# Substitutions in an antibody Fv designed against a ferredoxin-type protein

Our target is a 4Fe-4S ferredoxin-type domain-containing protein from Aerococcaceae.

Target sequence: MTQLHVIPEKCIACGKCFLNFPEVFDCNDEGIAFVKKESSPQQQAASERAIHDCPTKAIKWLPSKN

Starting Fv, numbered sequentially along each chain: VH: QVQLQESGPGLVKPSETLSLTCTVSGGSINTLFRLWGWIRQPPGKGLEWIGSIYHRGYTLYNPSLKSRVTISVDTSKNQFSLKMNSMTAADTAVYYCAREGNKYDKESKRYVFGILDYWGQGTLVTVSS VL: QSALTQPPSVSGAPGQRVAISCTGSSANIGGGYDVHWYQQLPRTAPKLLIYGNDVRPSGVPDRFSGSQSGTSASLVITGLQPEDEADYFCQSEDDGNDYVVFGTGTKVTVL

Backbone model:
């Protein structure tokens, strides 16, 4: 199975994913995005739009732990 | 209001390094979700993006210029800088610094990104022997 | 670096309508990236004119309007005024590594 992940080293804190898809993403005090722990399956369209729009391709589906 | 001002030498010899600084006033370079960019315009020609920086030092560069460009930030001075190596006559241009921001659009109910909403006045850099 | 294609010049008499095209591809405008427009008066820095395809910032006259369709965008000036004589640039983003892509620029001449 896969989980949505932001690779923090690639994030430039542009705000695209967090500001437009706050139901999926949050950010830390420096503006670096991360995926909310409680994201739901019906948010998949927002996730795919965020993946597309990310200027550094920092948002990916990665294999989940366990 | 946020204001940007370029500073640096107006004349550079061929093969030498250009060094420019942009001073930000009326606002903080540490503002979240803002990028700080360099754009150039050869006389009588169009605009070319050089690169952009986030205040923590993350950068994006124009791929055609990336090998000879370094952008840096000094948050304590509210400044960001451009270095461009190996200057040639083709690099003669007006150099602008600019802020890249976002704006909320009530009609579409979304944030719009990539907006160069504040520009410096520009500084002419001539490459001549 | 890629560029968005604009006509080099357009002209019109005062009061007339002029249109400026900005032609891209599926990798930029056609990929859902917004288009912004800048006005550059002679010997000045560019100034934001339209953002998000069609949104006018405060202070921009309503005779300026923008639109986007397919892989192209358009800036329209109605009721052309002498002070509109300037260079106009579109700007977008590209799927490649060109985070900022400018159009080739259009000189508007008021006859």
């Amino acid at each position: 199975m896969t989980q949505l992940h932001v690779i923090p080293e690639k994030c430039i804190a542009c705000g695209k994913c967090f500001l437009n898809f706050p139901e999926v993403f949050d950010c830390n005090d420096e503006g670096i995005a991360f995926v909310k722990k409680e994201s739901s399956p019906q948010q998949q369209a927002a996730s795919e739009r965020a993946i597309h729009d990310c200027p550094t391709k920092a948002i990916k589906w990665l294999p989940s732990k366990n | 209001q946020v204001q940007l001002q370029e500073s640096g030498p107006g004349l550079v010899k061929p093969s030498e390094t250009l060094s420019l600084t942009c001073t930000v006033s009326g606002g903080s370079i540490n503002t979240l979700f803002r990028l700080w960019g360099w754009i150039r315009q050869p006389p009588g020609k169009g605009l070319e993006w050089i690169g952009s920086i986030y205040h923590r030092g993350y950068t994006l560069y124009n791929p055609s210029l990336k090998s000879r460009v370094t952008i840096s930030v000094d948050t304590s001075k509210n400044q960001f800088s451009l270095k461009m190596n190996s200057m040639t006559a083709a690099d003669t241009a007006v150099y602008y610094c600019a802020r890249e921001g976002n704006k909320y659009d009530k009609e579409s109910k979304r944030y719009v990104f990539g907006i160069l909403d504040y520009w410096g006045q520009g500084t002419l850099v001539t490459v001549s022997s | 670096q890629s560029a968005l294609t604009q006509p080099p010049s357009v002209s019109g008499a005062p009061g007339q309508r002029v249109a400026i095209s900005c032609t891209g591809s599926s990798a930029n405008i056609g990929g859902g990236y917004d288009v912004h427009w800048y006005q550059q008066l002679p010997r000045t820095a560019p100034k934001l004119l339209i953002y998000g395809n069609d949104v006018r910032p405060s202070g921009v006259p309503d005779r300026f309007s923008g639109s986007q369709s397919g892989t192209s965008a358009s800036l329209v000036i109605t009721g052309l005024q002498p002070e509109d004589e300037a260079d106009y640039f579109c700007q977008s983003e590209d799927d490649g590594n060109d985070y900022v892509v400018f159009g080739t620029g259009t000189k508007v001449t008021v006859l």

Everything we say here about structures and binding comes from computational prediction, not measurement.

## 1. Heavy-chain Y111A

We begin with heavy-chain Y111A, and the predicted verdict is neutral for binding. Tyr111, in CDR-H3, rests against target Leu19 and Asn20, and its backbone hydrogen-bonds to Asn20. Alanine keeps only Leu19, while other heavy-chain contacts rearrange. The ring seems dispensable, and the starting design remains the current lead.

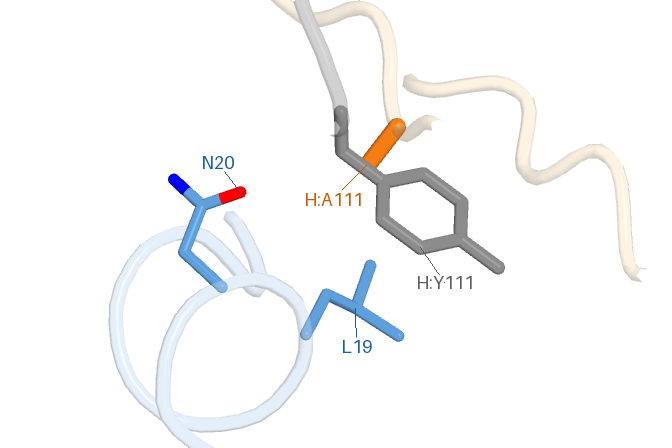
Heavy-chain Y111A beside target Leu19 and Asn20, with the old side chain gray, the new one orange and target residues blue. Here and below, any dashes link polar atoms that lie close in one sampled model; the text counts only contacts that most of the models share.

## 2. Heavy-chain F113L

Here is the call for heavy-chain F113L: predicted binding is down. Phe113, also in CDR-H3, covers target Gly15, Lys16 and Leu19. Leucine reaches only Lys16, and heavy-chain Phe33 loses Leu19 too. A broad, flat ring probably fits this surface better, so we keep phenylalanine.

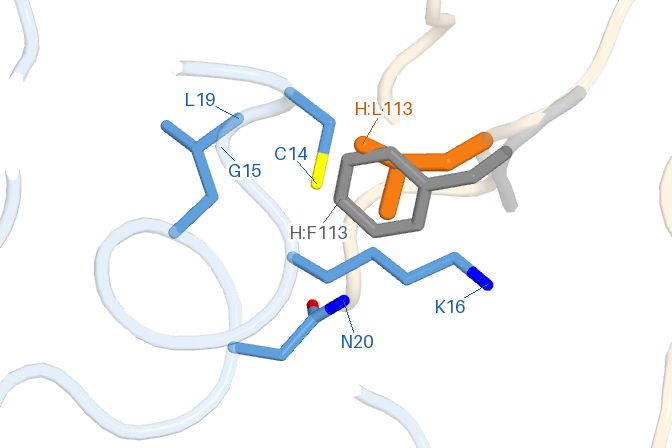
Heavy-chain F113L with target Gly15, Lys16 and Leu19.

## 3. Heavy-chain L32A + light-chain Y33D

The heavy-chain L32A + light-chain Y33D variant, set against the current lead, is predicted to bind equally well. In CDR-H1, alanine gives up leucine's contact with target Glu30 and just grazes Ala13. In CDR-L1, aspartate loses tyrosine's contact with target His52. The pose shifts, and a new backbone hydrogen bond between heavy-chain Phe33 and target Ala13 may compensate. We keep neither substitution.

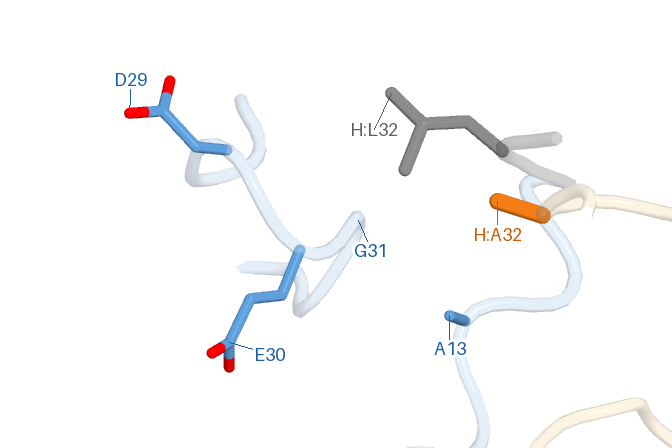
Heavy-chain L32A near target Ala13 and Glu30.

## 4. Heavy-chain Y111F

The binder bearing heavy-chain Y111F performs like the current lead in the prediction. Without its hydroxyl, the residue stops packing against target Asn20, but retains the backbone hydrogen bond there and the Leu19 contact. The hydroxyl apparently adds little. With no gain, tyrosine stays.

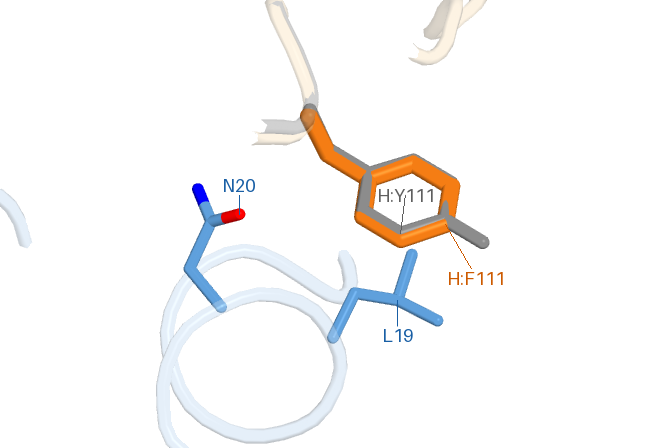
Heavy-chain Y111F with target Leu19 and Asn20.

## 5. Heavy-chain Y58Q + light-chain Y99S

We flag heavy-chain Y58Q + light-chain Y99S as likely to leave predicted affinity unchanged. Tyr58, in CDR-H2, touches target Ile12 and Ile32; glutamine holds only Ile12. In CDR-L3, serine loses tyrosine's contact with target Pro55, and elsewhere heavy-chain Leu60 leaves target Ile12. The contacts don't explain why these losses are tolerated. The lead stands.

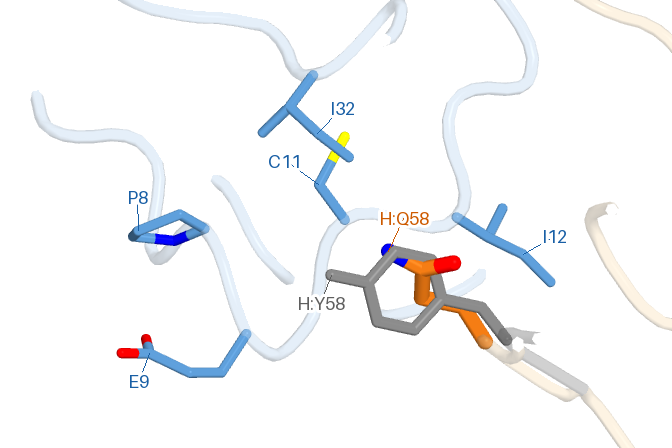
Heavy-chain Y58Q near target Ile12 and Ile32.

## 6. Heavy-chain Y54L + L60Y

By the model's reckoning, heavy-chain Y54L + L60Y binds as well as the current lead. Both sit in CDR-H2. Tyr54 touches target Ala13 and hydrogen-bonds to the Glu30 backbone; leucine trades these for Ile12. Position 60 meets target Ile12 with either side chain. New hydrophobic packing may offset the lost bond, and neither substitution goes forward.

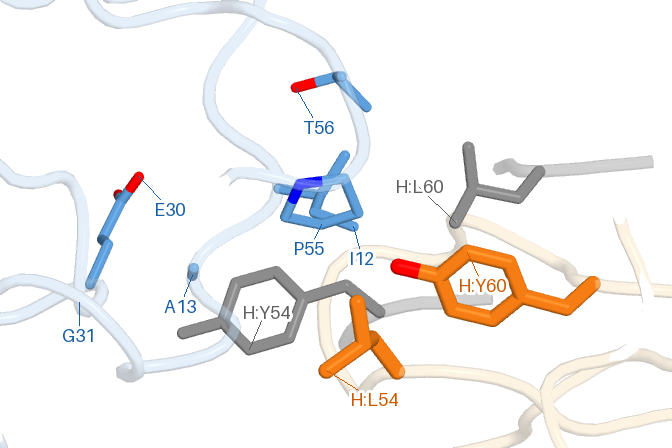
Heavy-chain Y54L + L60Y with target Ile12, Ala13 and Glu30.

## 7. Heavy-chain L32F

Next comes heavy-chain L32F, and the computed verdict is neutral. Phenylalanine keeps leucine's contact with target Glu30 and adds Asp29, while heavy-chain Leu60 loses target Ile12. An acidic loop probably offers little to a larger hydrophobic group. We stay with leucine.

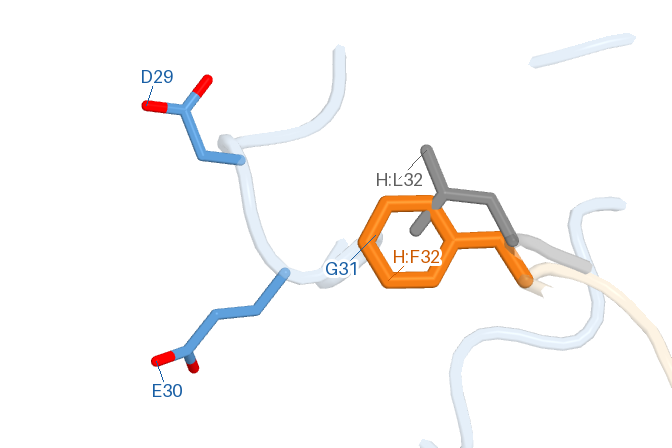
Heavy-chain L32F beside target Asp29 and Glu30.

## 8. Light-chain Y99W

The call for light-chain Y99W is that predicted binding is flat. Tyrosine lies against target Pro55, and the larger tryptophan also reaches Lys16. Heavy-chain Tyr54 and Tyr58 pick up target Ile12 and Thr56, respectively. Notice that extra contact need not improve a design. The lead is unchanged.

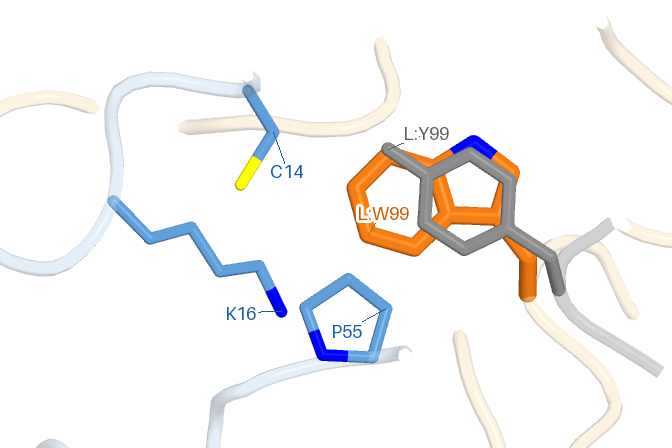
Light-chain Y99W with target Lys16 and Pro55.

## 9. Heavy-chain R56G + light-chain Y99W

Set against the current lead, heavy-chain R56G + light-chain Y99W is modelled as an equivalent binder. Glycine removes the CDR-H2 arginine's packing and salt bridge with target Glu30, while tryptophan again spans target Lys16 and Pro55. Perhaps the salt bridge is worth little, as is common at protein surfaces, or gains elsewhere mask its loss. We set this pair aside.

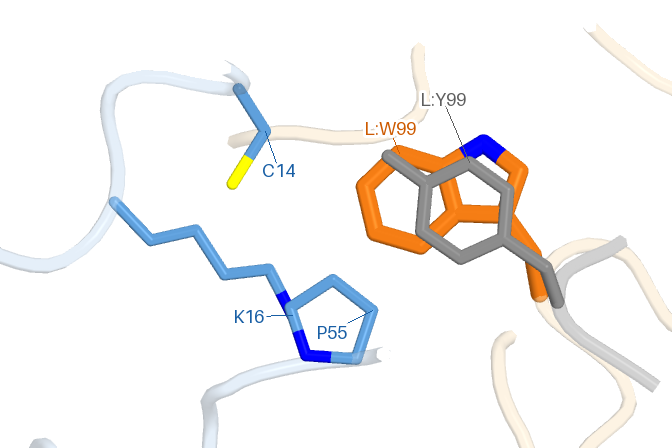
Light-chain Y99W near target Cys14, Lys16 and Pro55.

## 10. Heavy-chain Y58F

The binder bearing heavy-chain Y58F is expected to match the current lead. Phenylalanine sits against target Ile12 and Ile32 just as tyrosine does, suggesting that these nonpolar neighbours have no use for the hydroxyl. We don't adopt it.

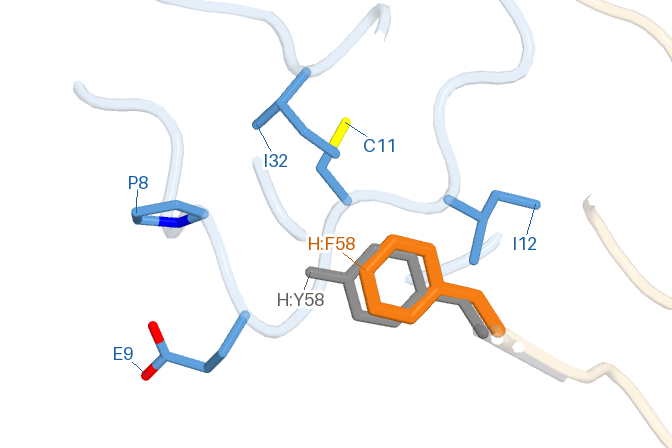
Heavy-chain Y58F beside target Ile12 and Ile32.

## 11. Heavy-chain F33A + Y111T

The flag on heavy-chain F33A + Y111T is a predicted affinity loss. Phe33, in CDR-H1, nestles among target Cys14, Gly15, Phe18, Leu19 and Gly31. Alanine retains only Cys14 and adds a backbone hydrogen bond with target Ile12. Heavy-chain Thr111 merely brushes target Leu19 and Asn20, without the hydrogen bond. Since position 111 tolerates alanine, we suspect the missing Phe33 ring, though no variant isolates it. We discard both.

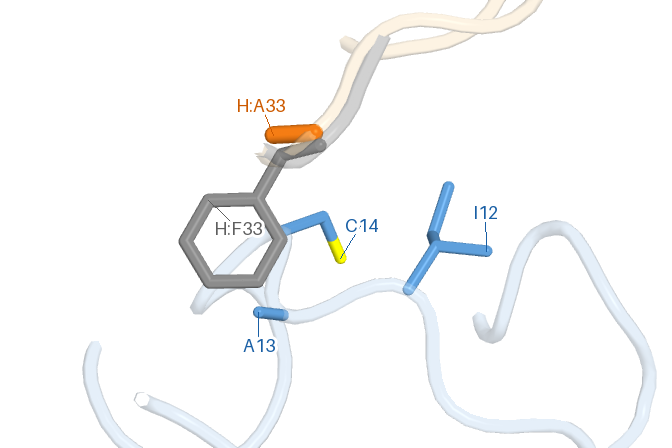
Heavy-chain F33A, with the old binder laid onto the new pose, near target Ile12, Ala13 and Cys14.

## 12. Heavy-chain Y58I

By the model's reckoning, heavy-chain Y58I is as good a binder as the current lead. Isoleucine keeps target Ile12 but loses Ile32, and heavy-chain Tyr54 gains a contact with Ile12. Position 58 seems not to need an aromatic ring. The lead stays put.

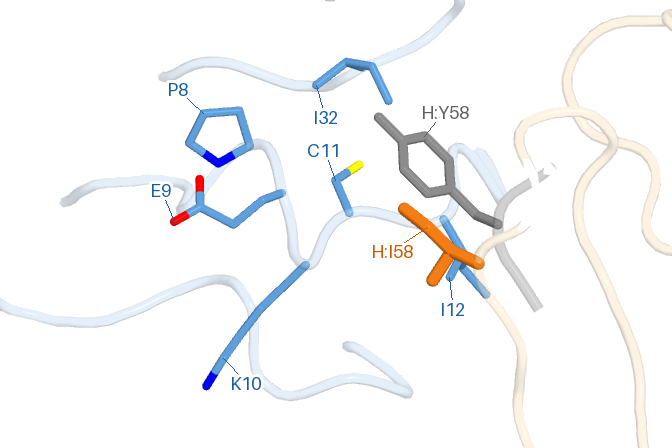
Heavy-chain Y58I with target Ile12 and Ile32.

## 13. Heavy-chain F33W + Y111D

For heavy-chain F33W + Y111D, the predicted verdict is destabilizing for binding. Tryptophan covers much the same patch as phenylalanine, exchanging target Gly31 for Ala13. Aspartate keeps the contact with target Leu19 and the backbone bond to Asn20. The bigger ring may fit poorly, or a charge beside Leu19 may be costly. We can't separate the two, and keep neither.

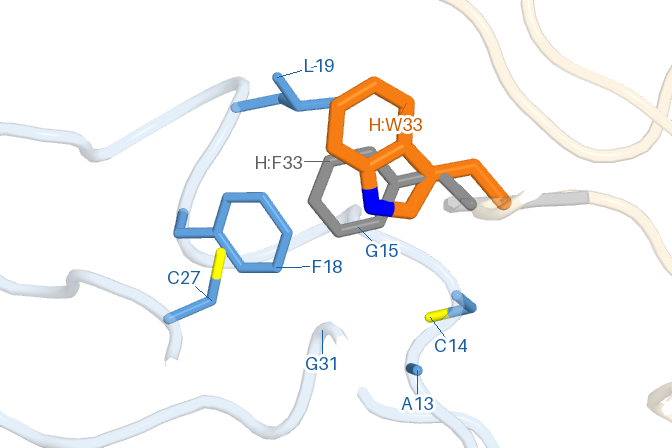
Heavy-chain F33W among target Ala13, Cys14, Gly15, Phe18 and Leu19.

## 14. Heavy-chain Y58R

Here is the call for heavy-chain Y58R: predicted binding is up. Arginine gives up target Ile32, keeps Ile12, lies along Glu9 and hydrogen-bonds to the backbone of Pro8 and Cys11. Its long side chain ends in hydrogen-bond donors well suited to backbone carbonyls. Glutamine, phenylalanine and isoleucine make no such bonds here, so these plausibly explain the gain. This variant becomes the current lead.

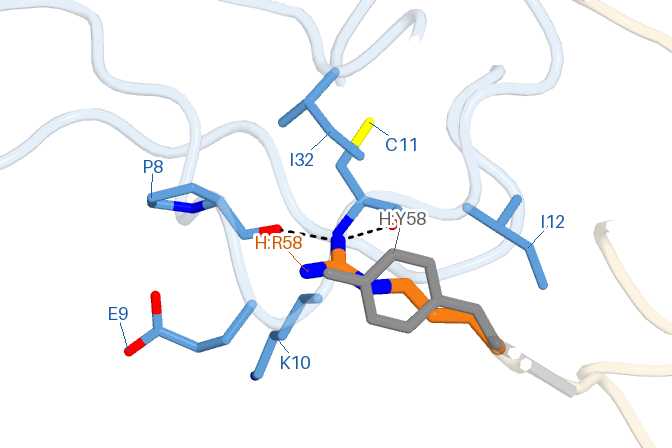
Heavy-chain Y58R with target Pro8, Glu9, Cys11 and Ile12.

## 15. Light-chain Y33F

The light-chain Y33F variant, set against that lead, is a stronger predicted binder. Tyrosine rests on target His52 and hydrogen-bonds to its backbone; phenylalanine loses that bond but contacts both His52 and Asp53. Light-chain Asp95 also loses a hydrogen bond to His52. The ring may settle better without its hydroxyl, although the contacts don't fully explain the gain. We carry it forward.

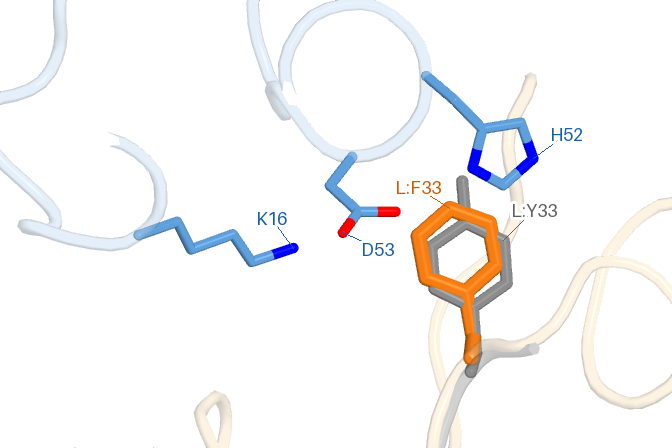
Light-chain Y33F beside target His52 and Asp53.

## 16. Heavy-chain F113Y

The binder bearing heavy-chain F113Y underperforms the current lead in the prediction. Tyrosine preserves the contacts with target Gly15, Lys16 and Leu19, and even adds hydrogen bonds to the backbone of the first two. Perhaps those bonds don't repay the cost of stripping water from the hydroxyl. We keep phenylalanine.

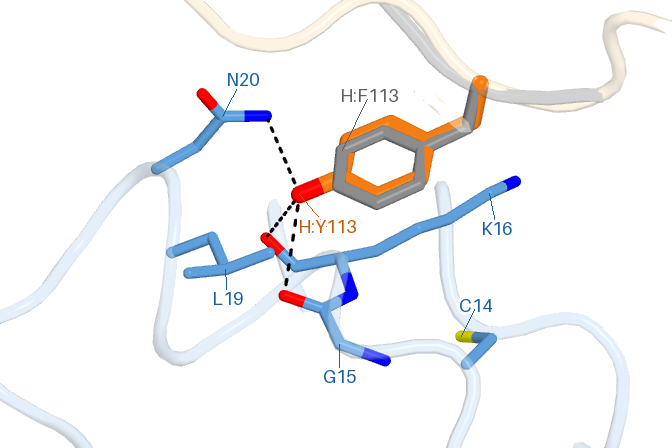
Heavy-chain F113Y with target Gly15, Lys16 and Leu19.

## 17. Heavy-chain H55Y + light-chain Y99W

The flag on heavy-chain H55Y + light-chain Y99W is a predicted affinity gain. Position 55, in CDR-H2, makes no lasting target contact as either histidine or tyrosine. Tryptophan adds target Lys16 to the Pro55 contact, as it did to no benefit in the starting design. Tyrosine might help indirectly by shaping its loop, or tryptophan might matter more in this lead. We can't assign the credit, and we keep both.

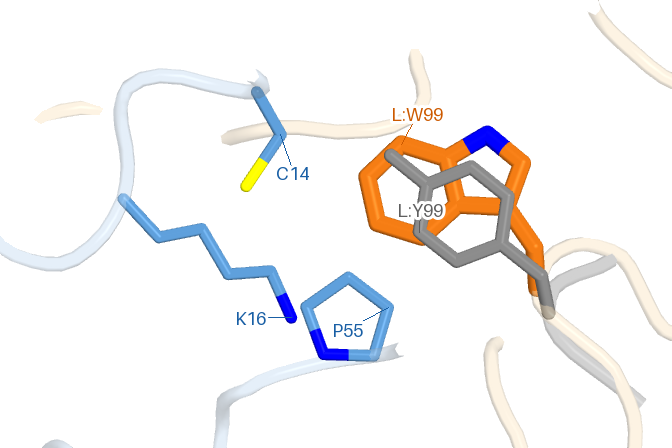
Light-chain Y99W beside target Lys16 and Pro55.

## What this target wants from a binder

The best design carries heavy-chain H55Y + Y58R and light-chain Y33F + Y99W. It is predicted to be far better than the start, with moderate confidence in its modelled interface.

Final sequence: VH: QVQLQESGPGLVKPSETLSLTCTVSGGSINTLFRLWGWIRQPPGKGLEWIGSIYYRGRTLYNPSLKSRVTISVDTSKNQFSLKMNSMTAADTAVYYCAREGNKYDKESKRYVFGILDYWGQGTLVTVSS VL: QSALTQPPSVSGAPGQRVAISCTGSSANIGGGFDVHWYQQLPRTAPKLLIYGNDVRPSGVPDRFSGSQSGTSASLVITGLQPEDEADYFCQSEDDGNDWVVFGTGTKVTVL

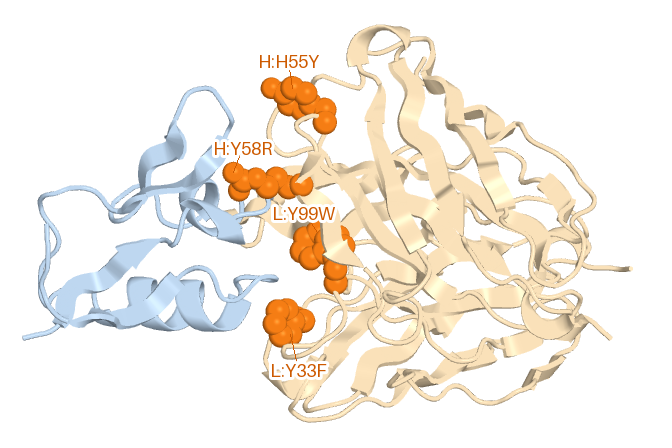
The final complex, with the target pale blue, the binder pale orange and side chains that differ from the start as orange spheres.

The predictions favor phenylalanines at heavy-chain 33 and 113, covering the surface around target Gly15 and Leu19. The evidence is direct for 113, but comes only from paired substitutions for 33. They also favor a long hydrogen-bond donor, arginine, at heavy-chain 58 for the backbone of target Pro8 and Cys11, and phenylalanine at light-chain 33 against target His52 and Asp53. Light-chain Trp99, over target Lys16 and Pro55, is favored together with heavy-chain Tyr55.

Heavy-chain 32, 54, 56 and 60 look more forgiving, and heavy-chain 111 accepts alanine or phenylalanine. The predictions steer us away from leucine or tyrosine at heavy-chain 113, and from resizing heavy-chain Phe33 while placing a small polar or acidic residue at 111.